# Mutations in a minibinder against a MerR family regulator

The target was a MerR family transcriptional regulator from Pseudomonadota, or possibly one domain of it, and the binder was a helical protein of 74 residues.

Target sequence: MLEPSNNQELPPIPGKRYFTIGEVSDLCGVKSHVLRYWEQEFPNLKPMKRRGNRRYYQRQDVLLIRQIRSLLYEHGYTISGARQKLNGEEAEDDTSQSKQLIRQYITELEDILKLLKQ

Starting binder: GEEREILIEALHLLVALLRMEGGNALSEEDAEKFLELIEEDYEDDPERYKRMKKLFRKAHKVVKEKVEKALANQ

Predicted structure:
Amino acid sequence: MLEPSNNQELPPIPGKRYFTIGEVSDLCGVKSHVLRYWEQEFPNLKPMKRRGNRRYYQRQDVLLIRQIRSLLYEHGYTISGARQKLNGEEAEDDTSQSKQLIRQYITELEDILKLLKQ
Amino acid sequence: GEEREILIEALHLLVALLRMEGGNALSEEDAEKFLELIEEDYEDDPERYKRMKKLFRKAHKVVKEKVEKALANQ
């Protein structure tokens, strides 16, 4: 699959203060379930929950999400490494054999998905 | 059929988990936590959620076992 690895292609952030998860997904190029997962892993990413359990993100959250996206997708950090980088700490240790194997199985799963969609 | 479509959904979600967690993605606890977060996307069709979870768990188990076996052969 073709991956646009660039925050340069992201739309301008509107001037409003609060955004729904769907709007943030579009503004940041990150799927909503990925955003919900990042909420669990990045303590500084705390959406406001209002009436009806809806998540609302502030403008600063949108900027943080774009920074997280850049660290993970453009600079290759793990989630742990990205968290350390956001805190001003030295970056994570690198890779393990398990990361390579997981990347290999991701490729296999994507191939299976292509076959199922035919 | 509908079962094929649900399998496709489950595999897309598994890929998403694997891309975000690295090594922790193989933990059954973390996989279940991820599935709980996904449940709200299925509020209008809880039976589809149950079917998707079943397929997701099977696929996750297969990947976990394959990775663990590969690491054990070092």

The site had two main parts. One was a helical patch of aromatic and polar target residues, including H33, R36, Y37, W38, Q40 and E41. The other was a largely hydrophobic helical face running from Q97 to K117. Binder helix 1 spanned both, helix 2 lay against the patch, and helix 3 met the hydrophobic face.

All structures and outcomes here came from computation, not from measurement. Each mutant was made from, and compared with, the best design so far, called the reference.

## 1. F34Q

With F34Q in place, the binder was predicted to match the starting design. F34, on binder helix 2, rested against target Y37, and glutamine kept that contact. Binder E21 lost its hydrogen bond to Y37 but reached target T78, while binder M20 left target V34. The aromatic ring appeared dispensable, but the mutation was not kept.

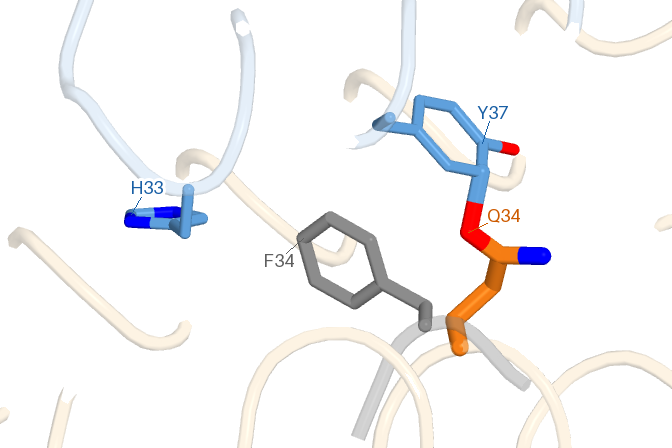
F34Q beside target H33 and Y37, with the old side chain in gray, the new one in orange and target residues in blue. Here and below, any dashes link polar atoms that lie close in one sampled model; the text goes by what most predictions agree on, which may be fewer bonds.

## 2. I8P

The complex between the target and the I8P variant was predicted to be less tight than that of the reference. I8, on binder helix 1, lay against target L113, L116 and K117. The mutant could not be placed reliably, so its contacts were unknown. Proline lacks a backbone amide hydrogen and may have disturbed the helix as well as the packing.

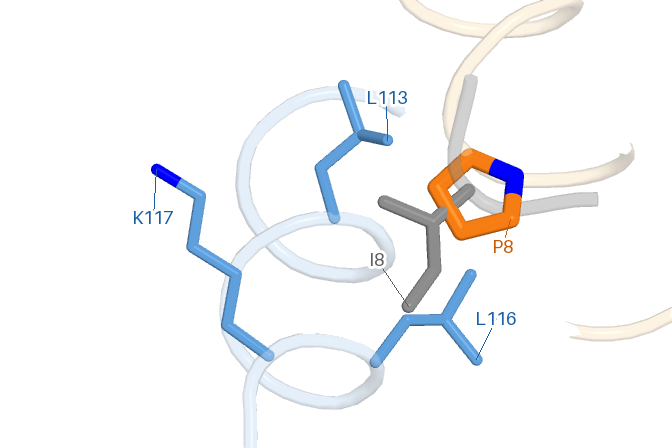
I8P with target L113, L116 and K117.

## 3. L18V

On evaluation, L18V was predicted to bind more weakly than the reference. Binder L18 extended from helix 1 to target I102 and I106, and no dependable model of the mutant complex emerged. Valine is shorter than leucine and less favorable in a helix, and either property could have mattered.

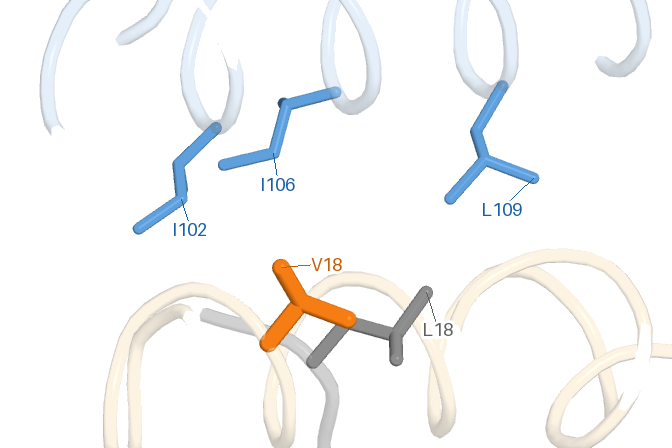
L18V with target I102, I106 and L109.

## 4. F34P

For the F34P variant, the computed affinity held steady, and the reference was unchanged. Proline still touched target Y37, and only the contact between binder M20 and target V34 was lost. Together with F34Q, this suggested that position 34 demanded little of its side chain, although the contacts did not explain why helix 2 tolerated proline.

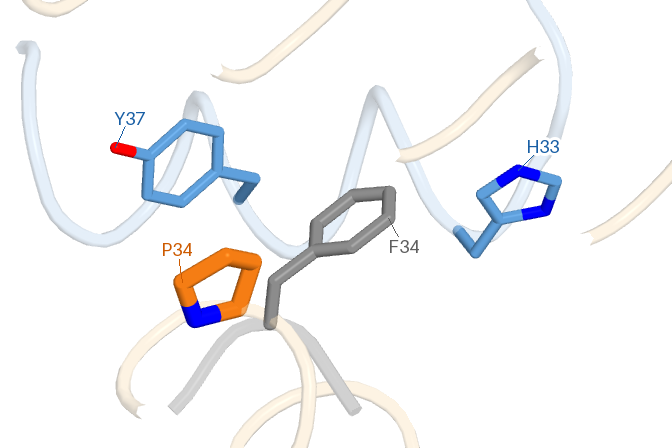
F34P with target H33 and Y37.

## 5. V15A

As for V15A, the binder ended up with worse predicted binding. V15, in the middle of binder helix 1, met target L109. The mutant's placement was uncertain, but alanine's lone methyl group was plausibly too small to cover this part of the hydrophobic face.

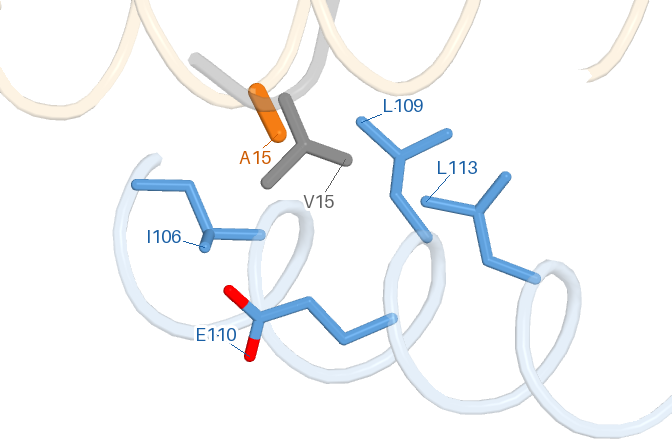
V15A with target I106, L109, E110 and L113.

## 6. D30Q

With D30Q in place, the binder was predicted to outperform the reference by a wide margin. D30, on binder helix 2, had no consistent contact with the target, whereas Q30 formed a hydrogen bond to target Y37. Binder M20 left target V34 and gained a hydrogen bond between its own backbone and that of target I79, and binder K33 came against target Q40.

Glutamine's extra length probably brought Y37 within reach, and removing a negative charge near target E41 may also have helped. This mutant became the reference.

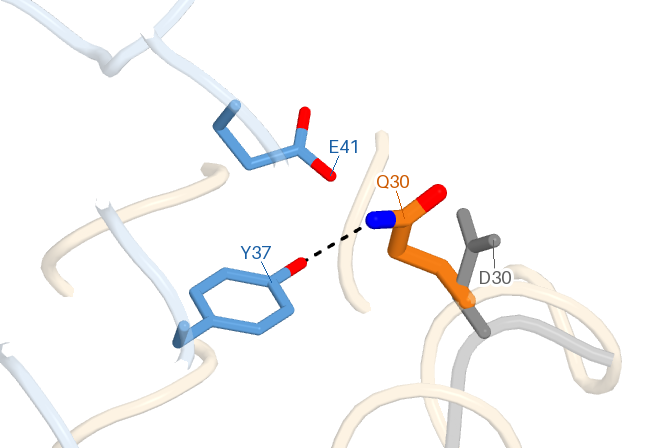
D30Q with target Y37 and E41.

## 7. G23L

The modelled complex between the target and the G23L variant was tighter than that of the reference. G23, in the loop after binder helix 1, only grazed target S98 and I102. Leucine settled against both and against target D94, with which it also made a backbone hydrogen bond. Binder L26 gave up its contact with I102, so the new side chain seemed to take over that surface and cover more around it. G23L was carried forward.

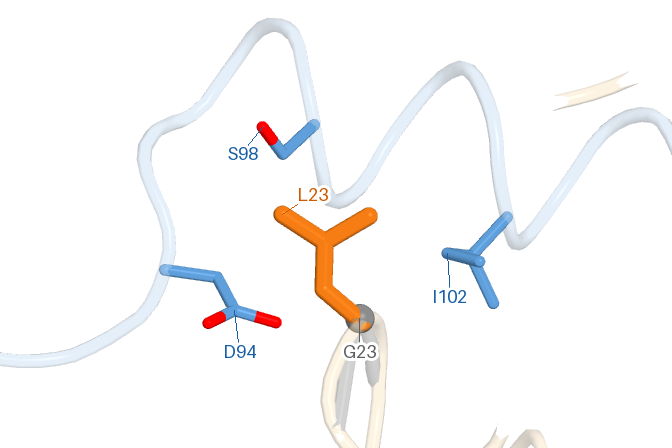
G23L with target D94, S98 and I102.

## 8. L11Y+I38H+D41Q

When evaluated, L11Y+I38H+D41Q was predicted to bind far more weakly than the reference. Binder L11 had touched target L113, and tyrosine spread onto L109, I112 and L116 as well. On binder helix 2, H38 kept isoleucine's contact with target H33 and added a hydrogen bond to it. Binder Q41 retained a hydrogen bond to H33 but lost aspartate's salt bridge with target R36, and the backbone hydrogen bond between binder L37 and R36 also disappeared.

A looser hold on R36 or crowding by the tyrosine could have outweighed the added contacts, but the mutations were not tested separately.

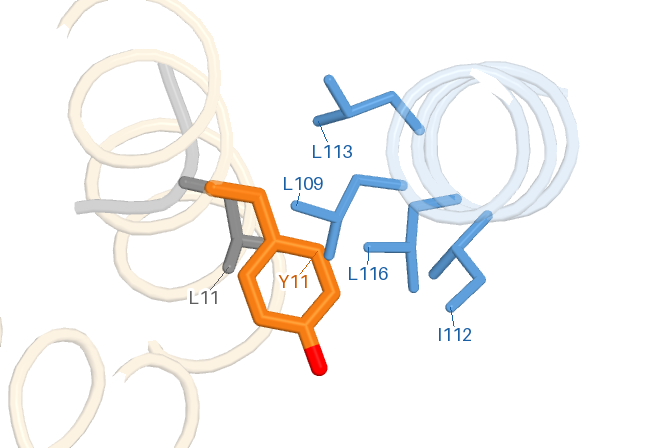
L11Y with target L109, I112, L113 and L116.

## 9. E21D

For the E21D variant, the predicted affinity declined sharply. E21, on binder helix 1, was hydrogen bonded to target Y37 and lay against Y37 and I79, close to the like charge of target E41. Aspartate kept the bond and the packing. However, neighboring binder M20 lost its contacts with target W38 and I79, including the backbone hydrogen bond, and returned to target V34. The shorter acid may have held Y37 only by shifting this end of the helix.

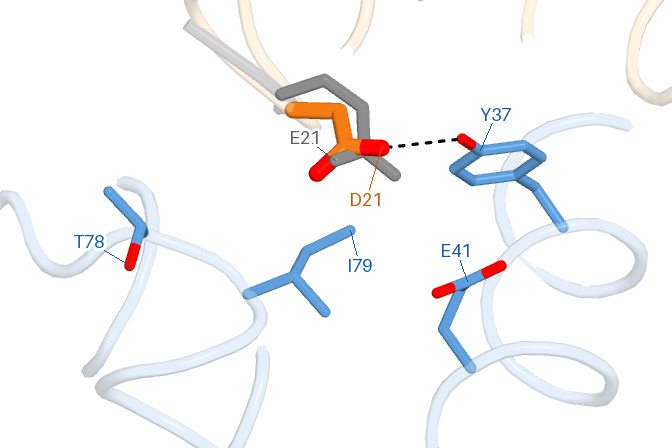
E21D with target Y37, E41, T78 and I79.

## 10. L23P

As for L23P, the binder was predicted to bind worse than the reference. Proline kept leucine's contacts with target S98 and I102 and added K99, while binder L26 returned to I102. Both the packing and the backbone hydrogen bond with target D94 were lost. Proline's rigid backbone, which cannot donate a hydrogen bond, probably suited this loop poorly.

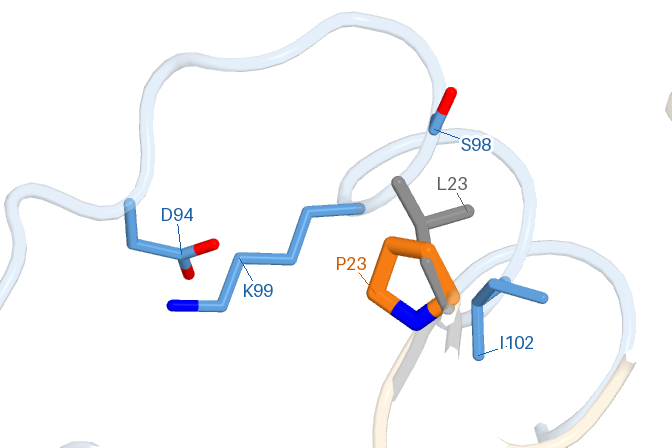
L23P with target D94, S98, K99 and I102.

## 11. L37A

With L37A in place, the binder outperformed the reference in predicted binding. L37, on binder helix 2, leaned on target Y37 and Q40. Alanine sat against target R36 and Y37 and kept the backbone hydrogen bond to R36. Binder K33 gained a backbone hydrogen bond to Q40, although its salt bridge with target E41 was among the contacts lost. The smaller side chain may have let helix 2 fit the patch more closely. L37A joined the reference.

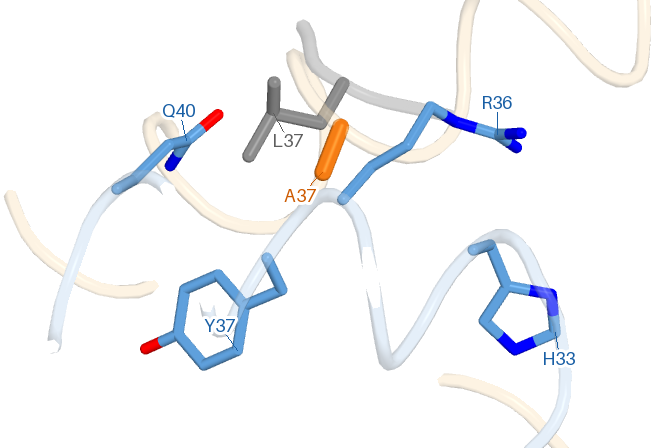
L37A with target H33, R36, Y37 and Q40.

## 12. E21F

The complex between the target and the E21F variant was computed to be far less tight than that of the reference. Phenylalanine touched target Y37 but lacked glutamate's hydrogen bond to it and its contact with target I79. The losses extended to neighbors: binder L17 left Y37, binder M20 left target W38, and binder Q30 lost a hydrogen bond to target E41. A bulky nonpolar ring apparently disrupted this interlocking group.

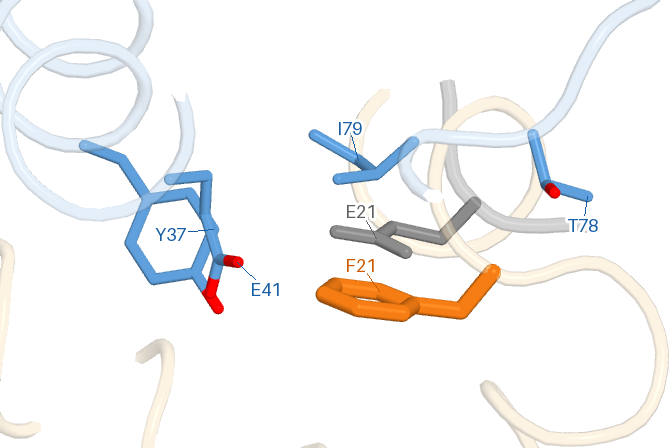
E21F with target Y37, E41, T78 and I79.

## 13. L18Y+L23V+D41E

Evaluation of L18Y+L23V+D41E gave weaker predicted binding than the reference. Binder Y18 kept leucine's contacts with target I102 and I106. Binder V23 held target D94 and S98 but no longer reached I102. Glutamate at binder position 41 preserved the salt bridge with target R36 and moved its hydrogen bond from target H33 to S32, while binder A37 lost its hold on R36. Poorer coverage of I102 or rearrangement around R36 might have been responsible, but no single mutation could be blamed.

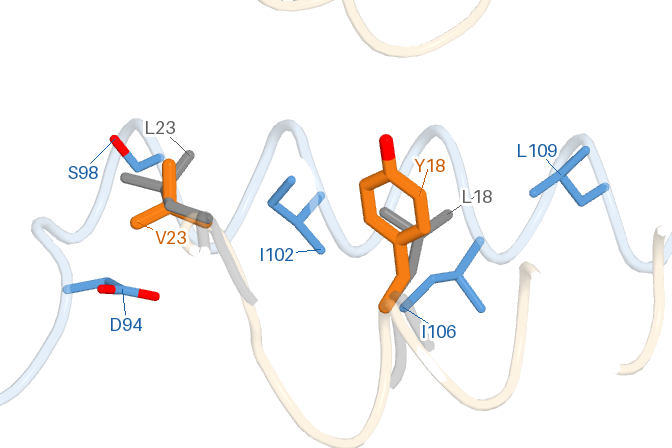
L23V and L18Y with target D94, S98, I102, I106 and L109.

## 14. H12E

For the H12E variant, the expected affinity stayed about level. H12, on binder helix 1, touched target L113 and K117 and was hydrogen bonded to the lysine. Glutamate stayed against L113 and formed a salt bridge with K117. One polar interaction seemed to substitute for the other, and the reference retained histidine.

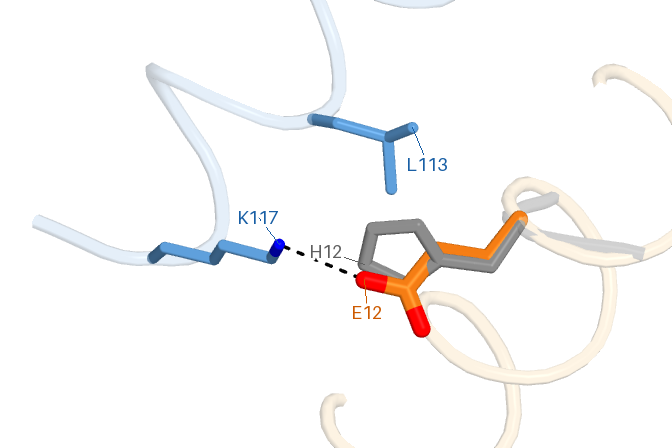
H12E with target L113 and K117.

## 15. L13K+A16E+E36S

As for L13K+A16E+E36S, the binder ended up with better predicted binding. On binder helix 1, K13 kept leucine's contact with target H33. A16 had lacked a regular partner, but E16 formed a salt bridge with target K31 and a hydrogen bond to H33. On binder helix 2, E36 had only brushed target Q40, and serine made no lasting contact. Binder K33 regained its salt bridge with target E41, and binder F34 again met H33.

The new polar contacts of E16 offered a plausible explanation, although its contribution was not isolated. All three mutations were carried forward.

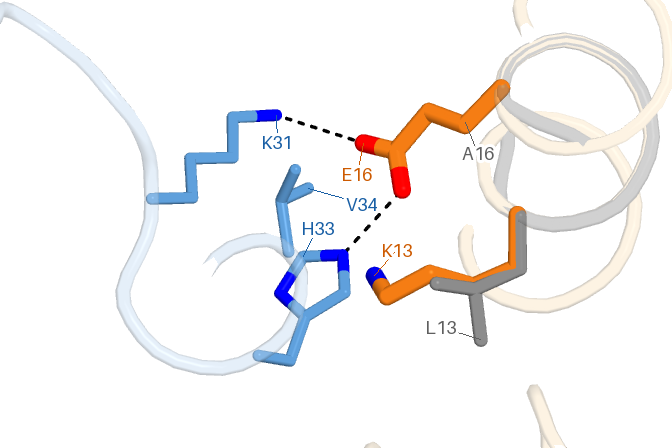
A16E and L13K with target K31, H33 and V34.

## 16. R4Q

With R4Q in place, the binder matched the reference in predicted binding. Near the start of binder helix 1, arginine and glutamine each lay against target L116 and formed a hydrogen bond to its backbone. The positive charge therefore appeared unnecessary. The mutation was not adopted.

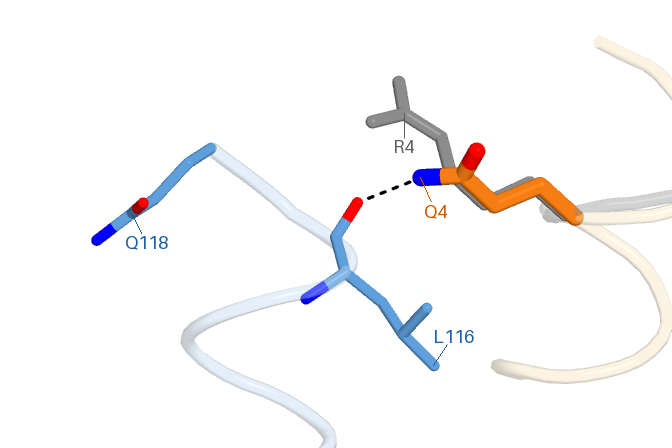
R4Q with target L116 and Q118.

## 17. E21V

The predicted complex between the target and the E21V variant was less tight than that of the reference. Valine remained against target Y37 but lost the hydrogen bond to it and the contact with target I79. Taken with E21D and E21F, this suggested that the position needed both the reach and the polar tip of glutamate, despite the nearby charge of target E41.

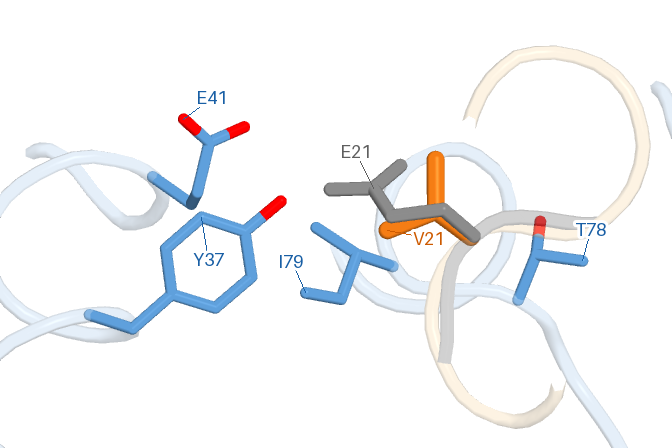
E21V with target Y37, E41, T78 and I79.

## Best design and preferences of the target

Mutant 15 was the best design overall. It carried L13K+A16E+G23L+D30Q+E36S+L37A relative to the starting binder and was predicted to bind far better, with a confidently modelled interface.

Final binder: GEEREILIEALHKLVELLRMEGLNALSEEQAEKFLSAIEEDYEDDPERYKRMKKLFRKAHKVVKEKVEKALANQ

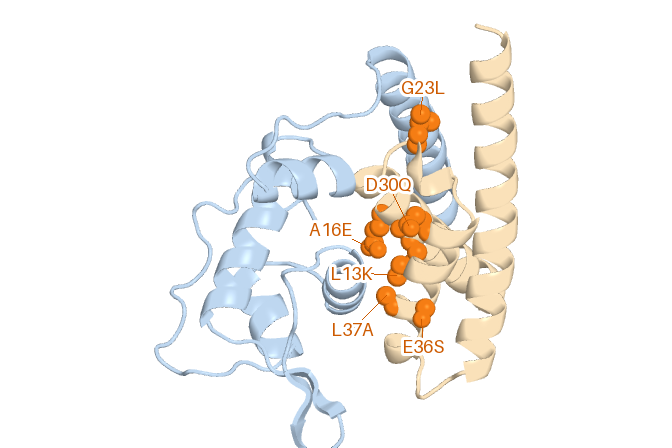
The whole final complex, with the target in pale blue, the binder in pale orange and side chains that differ from the start as orange spheres.

Along the target's hydrophobic face, the predictions favored nonpolar binder side chains with enough reach: I8 against target L113 and L116, V15 against L109, and L18 against I102 and I106. Leucine at binder loop position 23 extended this packing and made a backbone hydrogen bond to target D94.

At the aromatic and polar patch, they favored binder E21 and Q30 as hydrogen bond partners for target Y37, and a small alanine at binder position 37. The best design also held binder M20 against target W38 and I79, and paired binder acids E16, E40 and D41 with target K31, R55 and R36, respectively, though these residues were not tested singly. Binder positions 4, 12 and 34 tolerated the alternatives tried.

The predictions disfavored proline at binder positions 8 and 23, smaller side chains at 15 and 18, and shorter or nonpolar replacements for E21. The combinations that placed tyrosine at 11 or 18 and altered D41 also fared worse, even though each added contacts.